# Designing a minibinder against a Methylobacterium DUF6616 protein

The target is a DUF6616 family protein from an unclassified Methylobacterium, possibly one domain of a longer chain. Its site is a mostly helical surface, rich in alanine and serine.

Target sequence: MSHYLIELYTAKPAWLALSQDEREHFLSAIDSAMPLLSKAGVEPMTFGRVDPSQRHPASHSFYAVWRCRDEAALEALVSGIAQSGWHDHFDTINACGEGVGLIDHLSQLGDLA

Starting binder, 85 residues: MEIIKELFKLMRDFLKDEPDVYEKIKYRLKNGEPRILFMFLFAAEAYYDDPDVQKLLREISKEIKENFTPEELKELFEKYFEEED

Modelled complex:
Amino acid sequence: MSHYLIELYTAKPAWLALSQDEREHFLSAIDSAMPLLSKAGVEPMTFGRVDPSQRHPASHSFYAVWRCRDEAALEALVSGIAQSGWHDHFDTINACGEGVGLIDHLSQLGDLA
Amino acid sequence: MEIIKELFKLMRDFLKDEPDVYEKIKYRLKNGEPRILFMFLFAAEAYYDDPDVQKLLREISKEIKENFTPEELKELFEKYFEEED
Repeated sequence: MSHYLIELYTAKPAWLALSQDEREHFLSAIDSAMPLLSKAGVEPMTFGRVDPSQRHPASHSFYAVWRCRDEAALEALVSGIAQSGWHDHFDTINACGEGVGLIDHLSQLGDLA
Repeated sequence: MEIIKELFKLMRDFLKDEPDVYEKIKYRLKNGEPRILFMFLFAAEAYYDDPDVQKLLREISKEIKENFTPEELKELFEKYFEEED
């Protein structure tokens, strides 16, 4: 069963203080890691800016959505992000777990105690 | 050095169909950028189903973390790749 990681994040002062060359160096390391994670079953799905004009908006600036083949791939992704130094530069919250279809999800909600 | 030979044997197998990626990783390791190594170890542990390979990957990770500074790793990889070439 596919597993998913949703990230919401905002740049920290530490990121904003980096020179452009330092930022590019950090970001290039992420790009270099992608073939490794892809082979392990990690798929980058989509990334974007949070639109603050919508109802109930997140306070964060950006979002990322990742699909992982299985739980092991999700663990590799989460561990890899942590090892990269990402959290030194971006305040991030995660939502992750096994994905289900909408009908099954409505049953999950209906069955809450 | 023995653990490093095992590491790169696994890495070459993992990337056998992607030699351009392997070369980019070599470049980073030779230039004192070892974080990519841990990305490989995490990805490989998820990729391989063989419990003996998974145990080896964890042993490699532990040995590297416990026994080498980043500067020592850079020197070790420079020496290893000099011998490989």

Binder helices 1 and 2 met the target around S32, P35, L36 and K39, while helix 3 also reached across A72 to S84. All structures and effects on binding described here were computed, not measured. Each candidate was built on the working design, the best so far, and compared with it. Replacements always refer to the binder.

## E18I/E33A

Both positions lay in binder loops: E18 had no stable contact, and E33 rested on target H25. The pair was flagged for a possible large loss of predicted affinity. No reliable complex emerged, and the sparse original contacts did not explain why.

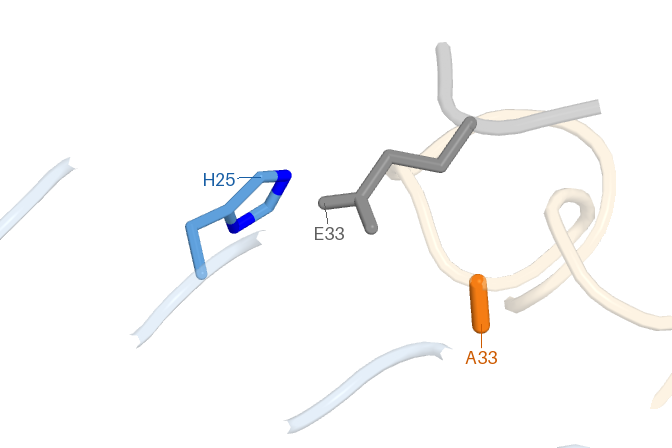
E33A near target H25, overlaid on the earlier pose, with the old side chain gray, the new one orange and the target blue. In every panel, a dashed line is a polar contact in that particular model; the text follows the consensus of the predictions, so the two can differ.

## F14E/A43N

F14 in helix 1 lay against target L36 and K39, with a backbone hydrogen bond to K39. A43 in helix 3 also touched L36. The pair seemed to leave predicted affinity far lower. The binder could not be placed with confidence, plausibly because polar groups are costly to bury against leucine.

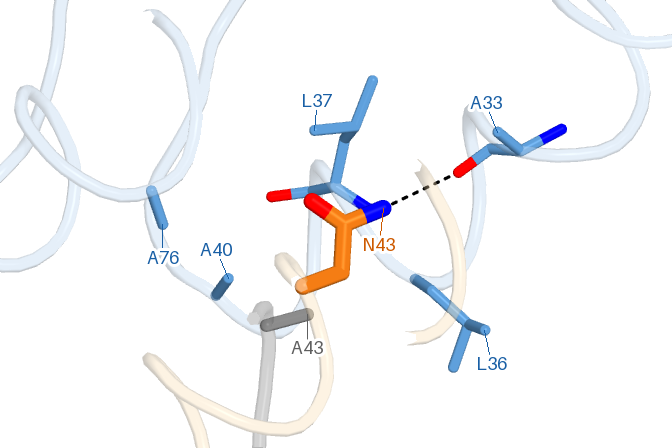
A43N with target A33, L36, L37, A40 and A76.

## F14L/R28E

F14 covered target L36 and K39, while R28 in helix 2 hydrogen-bonded to target S28 and S32. The pair appeared detrimental to predicted binding. E28 kept a bond to S28, and binder E18 and K24 gained salt bridges to target K39 and D31. However, L14 lost steady contact and binder L15 and I25 left L36, suggesting that the new charge pairs could not repay the lost nonpolar packing.

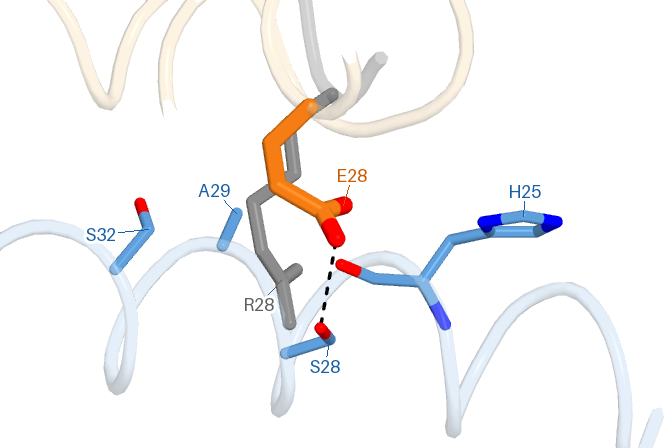
R28E with target H25, S28, A29 and S32, the old binder overlaid on the new pose.

## V21E/M39R/F42W

V21 in helix 2 touched target P35. In helix 3, M39 met target A33, L37 and G80, and F42 spanned A76, S79, G80 and Q83. The flag here was a possible steep drop in predicted affinity. No dependable pose was found; two charges at nonpolar contacts and a bulkier ring were all plausible causes.

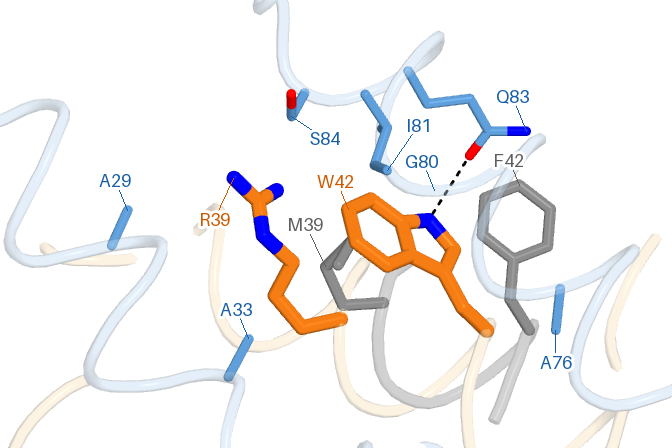
F42W and M39R facing target A29, A33, A76, G80, I81, Q83 and S84.

## F14L/I36L

F14 sat on target L36 and K39, and I36 in helix 3 on target S32, A33 and L36. Modelled affinity seemed to end up much lower, with no trustworthy pose. Both replacements were hydrophobic, so side-chain shape may have mattered here.

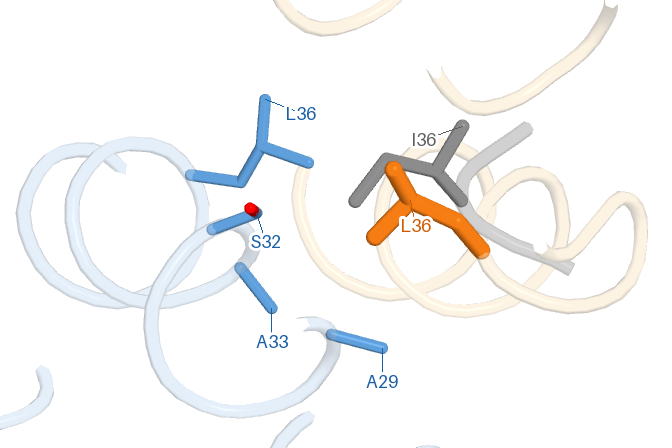
I36L with target A29, S32, A33 and L36.

## F40L/F42Y/A43Y

Within helix 3, F40 grazed target L36, A43 rested on it, and F42 spanned target A76 to Q83. The set appeared strongly detrimental to computed binding. L40 met L36 and Y43 reached L36, L37, A76 and G80, but Y42 lost A76 and G80, and binder I36 left target S32 and A33. A ring in place of alanine may have wedged the helices apart.

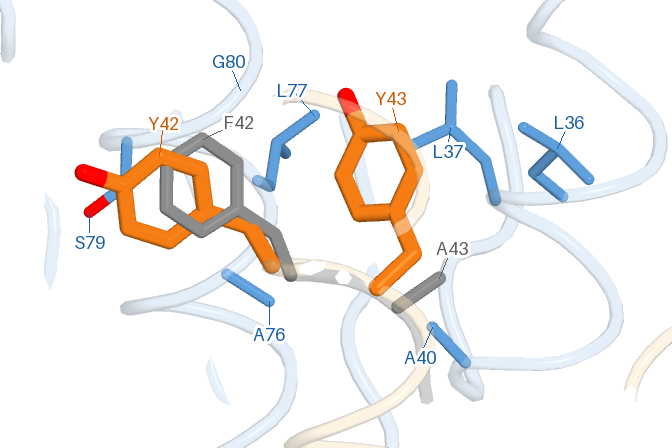
A43Y and F42Y with target L36, L37, A40, A76, L77, S79 and G80.

## F14L/F38Y/F42Y

F14 contacted target L36 and K39, while F38 and F42 in helix 3 shared target Q83. This candidate was flagged for a possible major loss of modelled affinity. Both tyrosines kept Q83, but Y42 lost G80, L14 had no lasting contact, and binder R28 and R35 lost hydrogen bonds. Leucine was probably too short to stand in for the ring at 14.

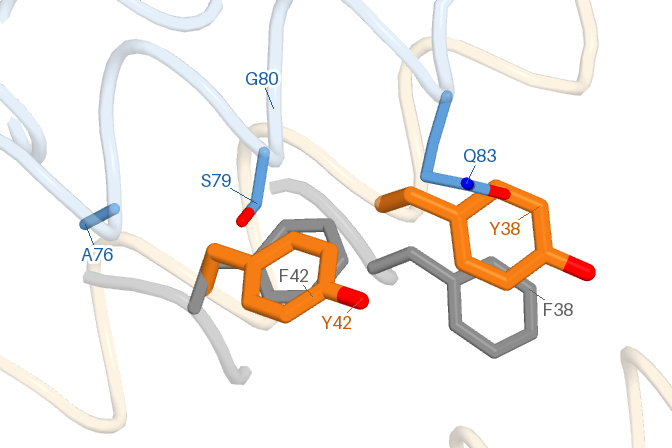
F42Y and F38Y with target A76, S79, G80 and Q83.

## E33S/M39I/L57I

E33 touched target H25, M39 met target A33, L37 and G80, and L57 in helix 4 had no steady contact. The trio seemed to leave predicted affinity higher, and it became the working design. I39 kept methionine's partners and added Q83 and S84, while S33 and I57 stayed clear. Binder A43 gained target L37, though F42 lost G80. Compact, branched isoleucine may have seated helix 3 better, but its effect was not isolated.

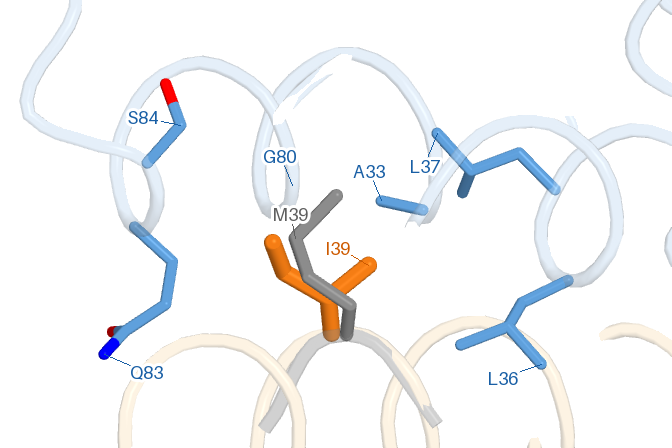
M39I among target A33, L36, L37, G80, Q83 and S84.

## R28Q/F42Y/A46V

R28 now lay on target A29 and S32, F42 on A76, S79 and Q83, and A46 in helix 3 on A72. The set appeared unfavorable for predicted binding. Q28 hydrogen-bonded to target S28 and S32, and V46 added A40 and A76. Yet Y42 lost A76, binder I39 lost Q83 and A43 lost L37, hinting that extra bulk had shifted helix 3.

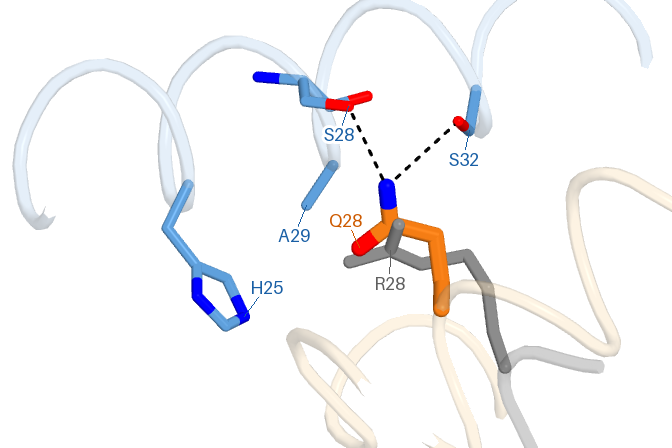
R28Q with target H25, S28, A29 and S32.

## I39F/Y47V

I39 sat among target A33, L37, G80, Q83 and S84, and Y47 in helix 3 leaned on target K39. The pair drew a flag for a possible large fall in computed affinity. F39 traded Q83 for I81, V47 touched A40 instead of K39, and binder F14 lost its backbone bond to K39. Crowding at 39, a loosened hold on the lysine, or both could have been responsible.

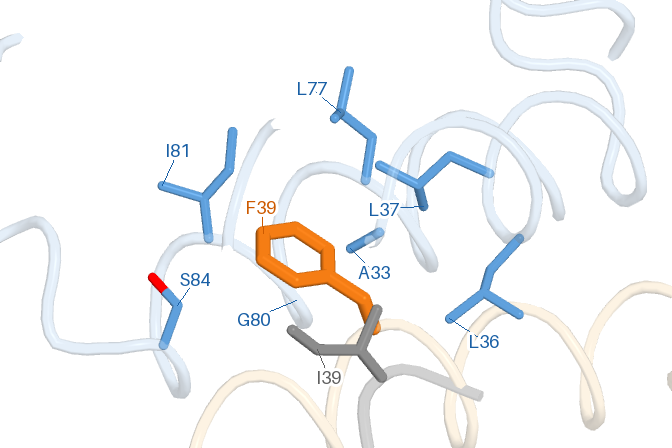
I39F with target A33, L36, L37, L77, G80, I81 and S84.

## R28E/I36L/F42Y

R28 touched target A29 and S32, I36 touched S32 and A33, and F42 lay along A76, S79 and Q83. Predicted affinity seemed to come out lower. L36 and Y42 of the binder kept those partners, but E28 only brushed A29. Binder I25 and I39 lost target L36 and L37 respectively, so modest changes of shape may have disturbed neighboring packing.

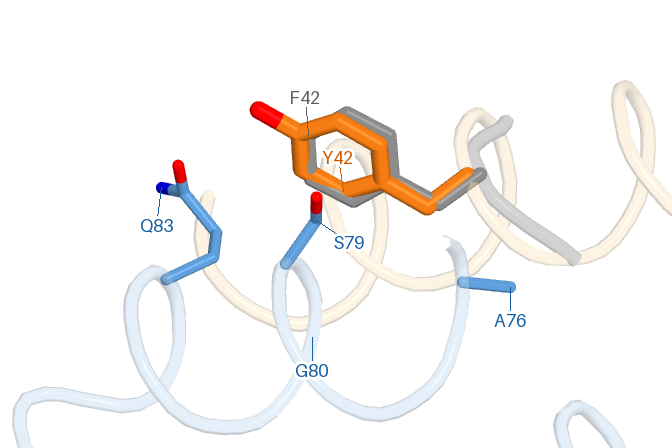
F42Y with target A76, S79, G80 and Q83.

## E18R/V21F/F38Y

E18 skimmed target P35 and K39, V21 rested on P35, and F38 on Q83. The combination appeared very harmful to modelled binding, and its placement was uncertain. Arginine may have repelled K39, or phenylalanine may have been too large beside P35.

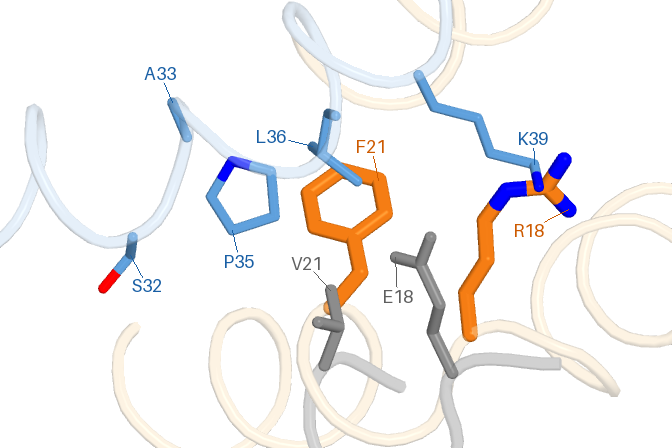
V21F and E18R, overlaid on the earlier pose, with target S32, A33, P35, L36 and K39.

## V21T/A43L/Y47F

V21 met target P35, A43 met L36 and L37, and Y47 met K39. The flag was a possible severe loss of predicted affinity. No credible complex was obtained. Leucine may have overfilled the space at 43, although the other replacements could also have contributed.

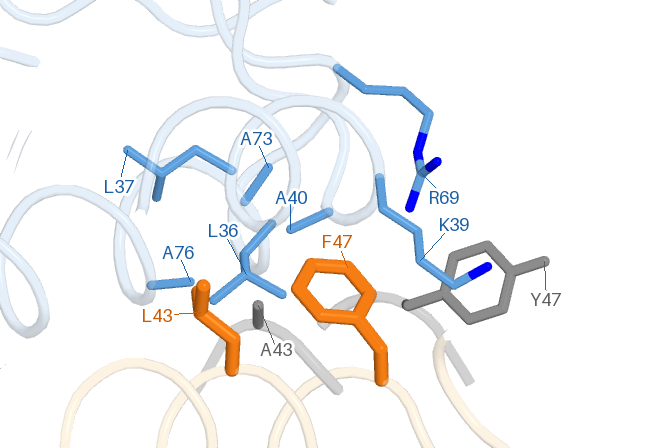
A43L and Y47F with target L36, L37, K39, A40, R69, A73 and A76.

## R28E/F77V

R28 lay on target A29 and S32, while F77 in helix 5 had no stable target contact. The pair seemed to raise predicted affinity and became the working design. E28 kept both contacts, V77 stayed clear, and binder K24 gained a salt bridge to target D31. Glutamate may have helped position that lysine. R28E had also featured in two losing candidates, so either their other replacements outweighed it or F77V mattered here.

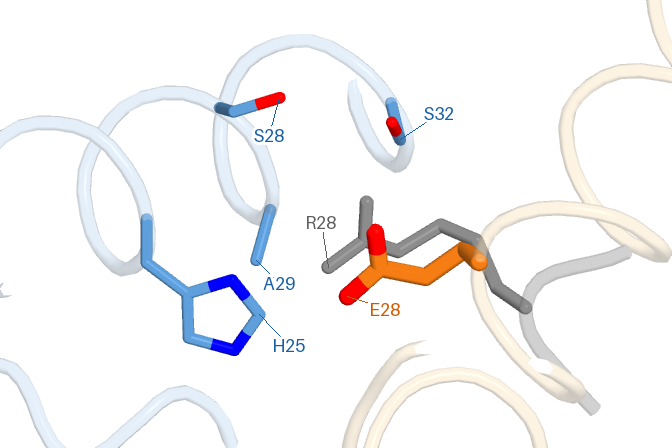
R28E with target H25, S28, A29 and S32.

## N31R/F40L/F42Y

N31 in helix 2 and F40 only grazed target H25 and L36 respectively, while F42 covered A76, S79 and Q83. The set appeared detrimental to computed binding. R31 found no steady partner, Y42 kept its contacts, and L40 settled on L36. Binder F14 lost L36 and R35 lost its bond to the target S84 backbone, which may have outweighed that gain.

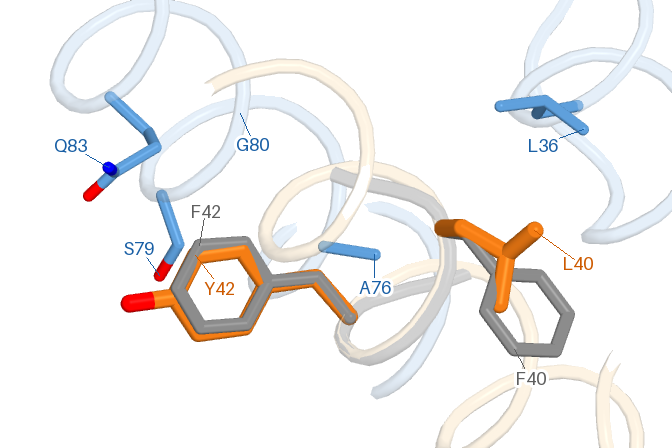
F42Y and F40L with target L36, A76, S79, G80 and Q83.

## R12K/F38Y

R12 in helix 1 had no lasting target contact, and F38 touched target Q83. The pair was flagged as possibly neutral for predicted affinity and was not kept. K12 stayed clear and Y38 retained Q83, suggesting room for a hydroxyl beside this polar residue.

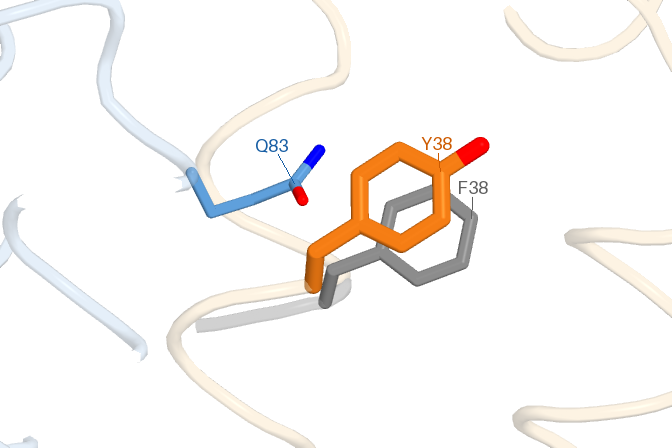
F38Y beside target Q83.

## F14L/F42M/A43V

F14 met target L36 and K39, F42 met A76, S79 and Q83, and A43 met L36 and L37. Modelled affinity seemed to fall sharply, and no reliable pose remained. Removing two rings while enlarging the alanine probably spoiled the fit.

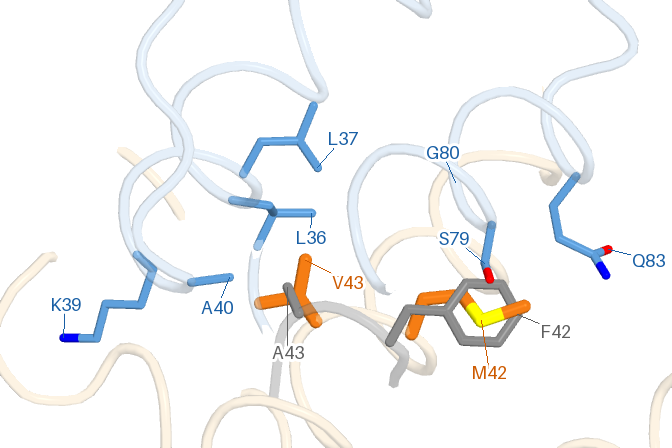
F42M and A43V with target L36, L37, K39, A40, S79, G80 and Q83.

## What this target wants from a binder

The best design carried R28E/E33S/M39I/L57I/F77V, with a confidently modelled interface and better predicted binding than the start.

Final sequence: MEIIKELFKLMRDFLKDEPDVYEKIKYELKNGSPRILFIFLFAAEAYYDDPDVQKLIREISKEIKENFTPEELKELVEKYFEEED

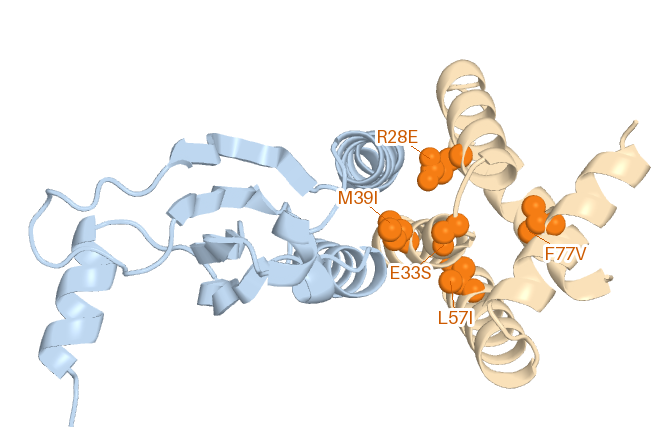
The final complex, target pale blue and binder pale orange, with side chains changed from the start as orange spheres.

The predictions favored close nonpolar packing around target L36 and L37. Binder F14, L15 and I25 covered L36, V21 met P35, and Y47 joined F14 at K39. Along helix 3, they favored isoleucine at 36 and 39, phenylalanine at 42, and small alanines at 43 and 46. Position 38 tolerated phenylalanine or tyrosine.

Polar contacts completed the modelled interface: binder E18 paired with target K39, K24 with D31, and R35 bonded to the backbone of Q83 and S84. E28 fitted against target A29 and S32.

The predictions argued against replacing F14, V21 or F42, even with tyrosine at 42, against enlarging A43, and against burying charge in the nonpolar patch. Because replacements always came in groups, these were recurring patterns rather than isolated effects. New contacts generally did not help when established packing was lost.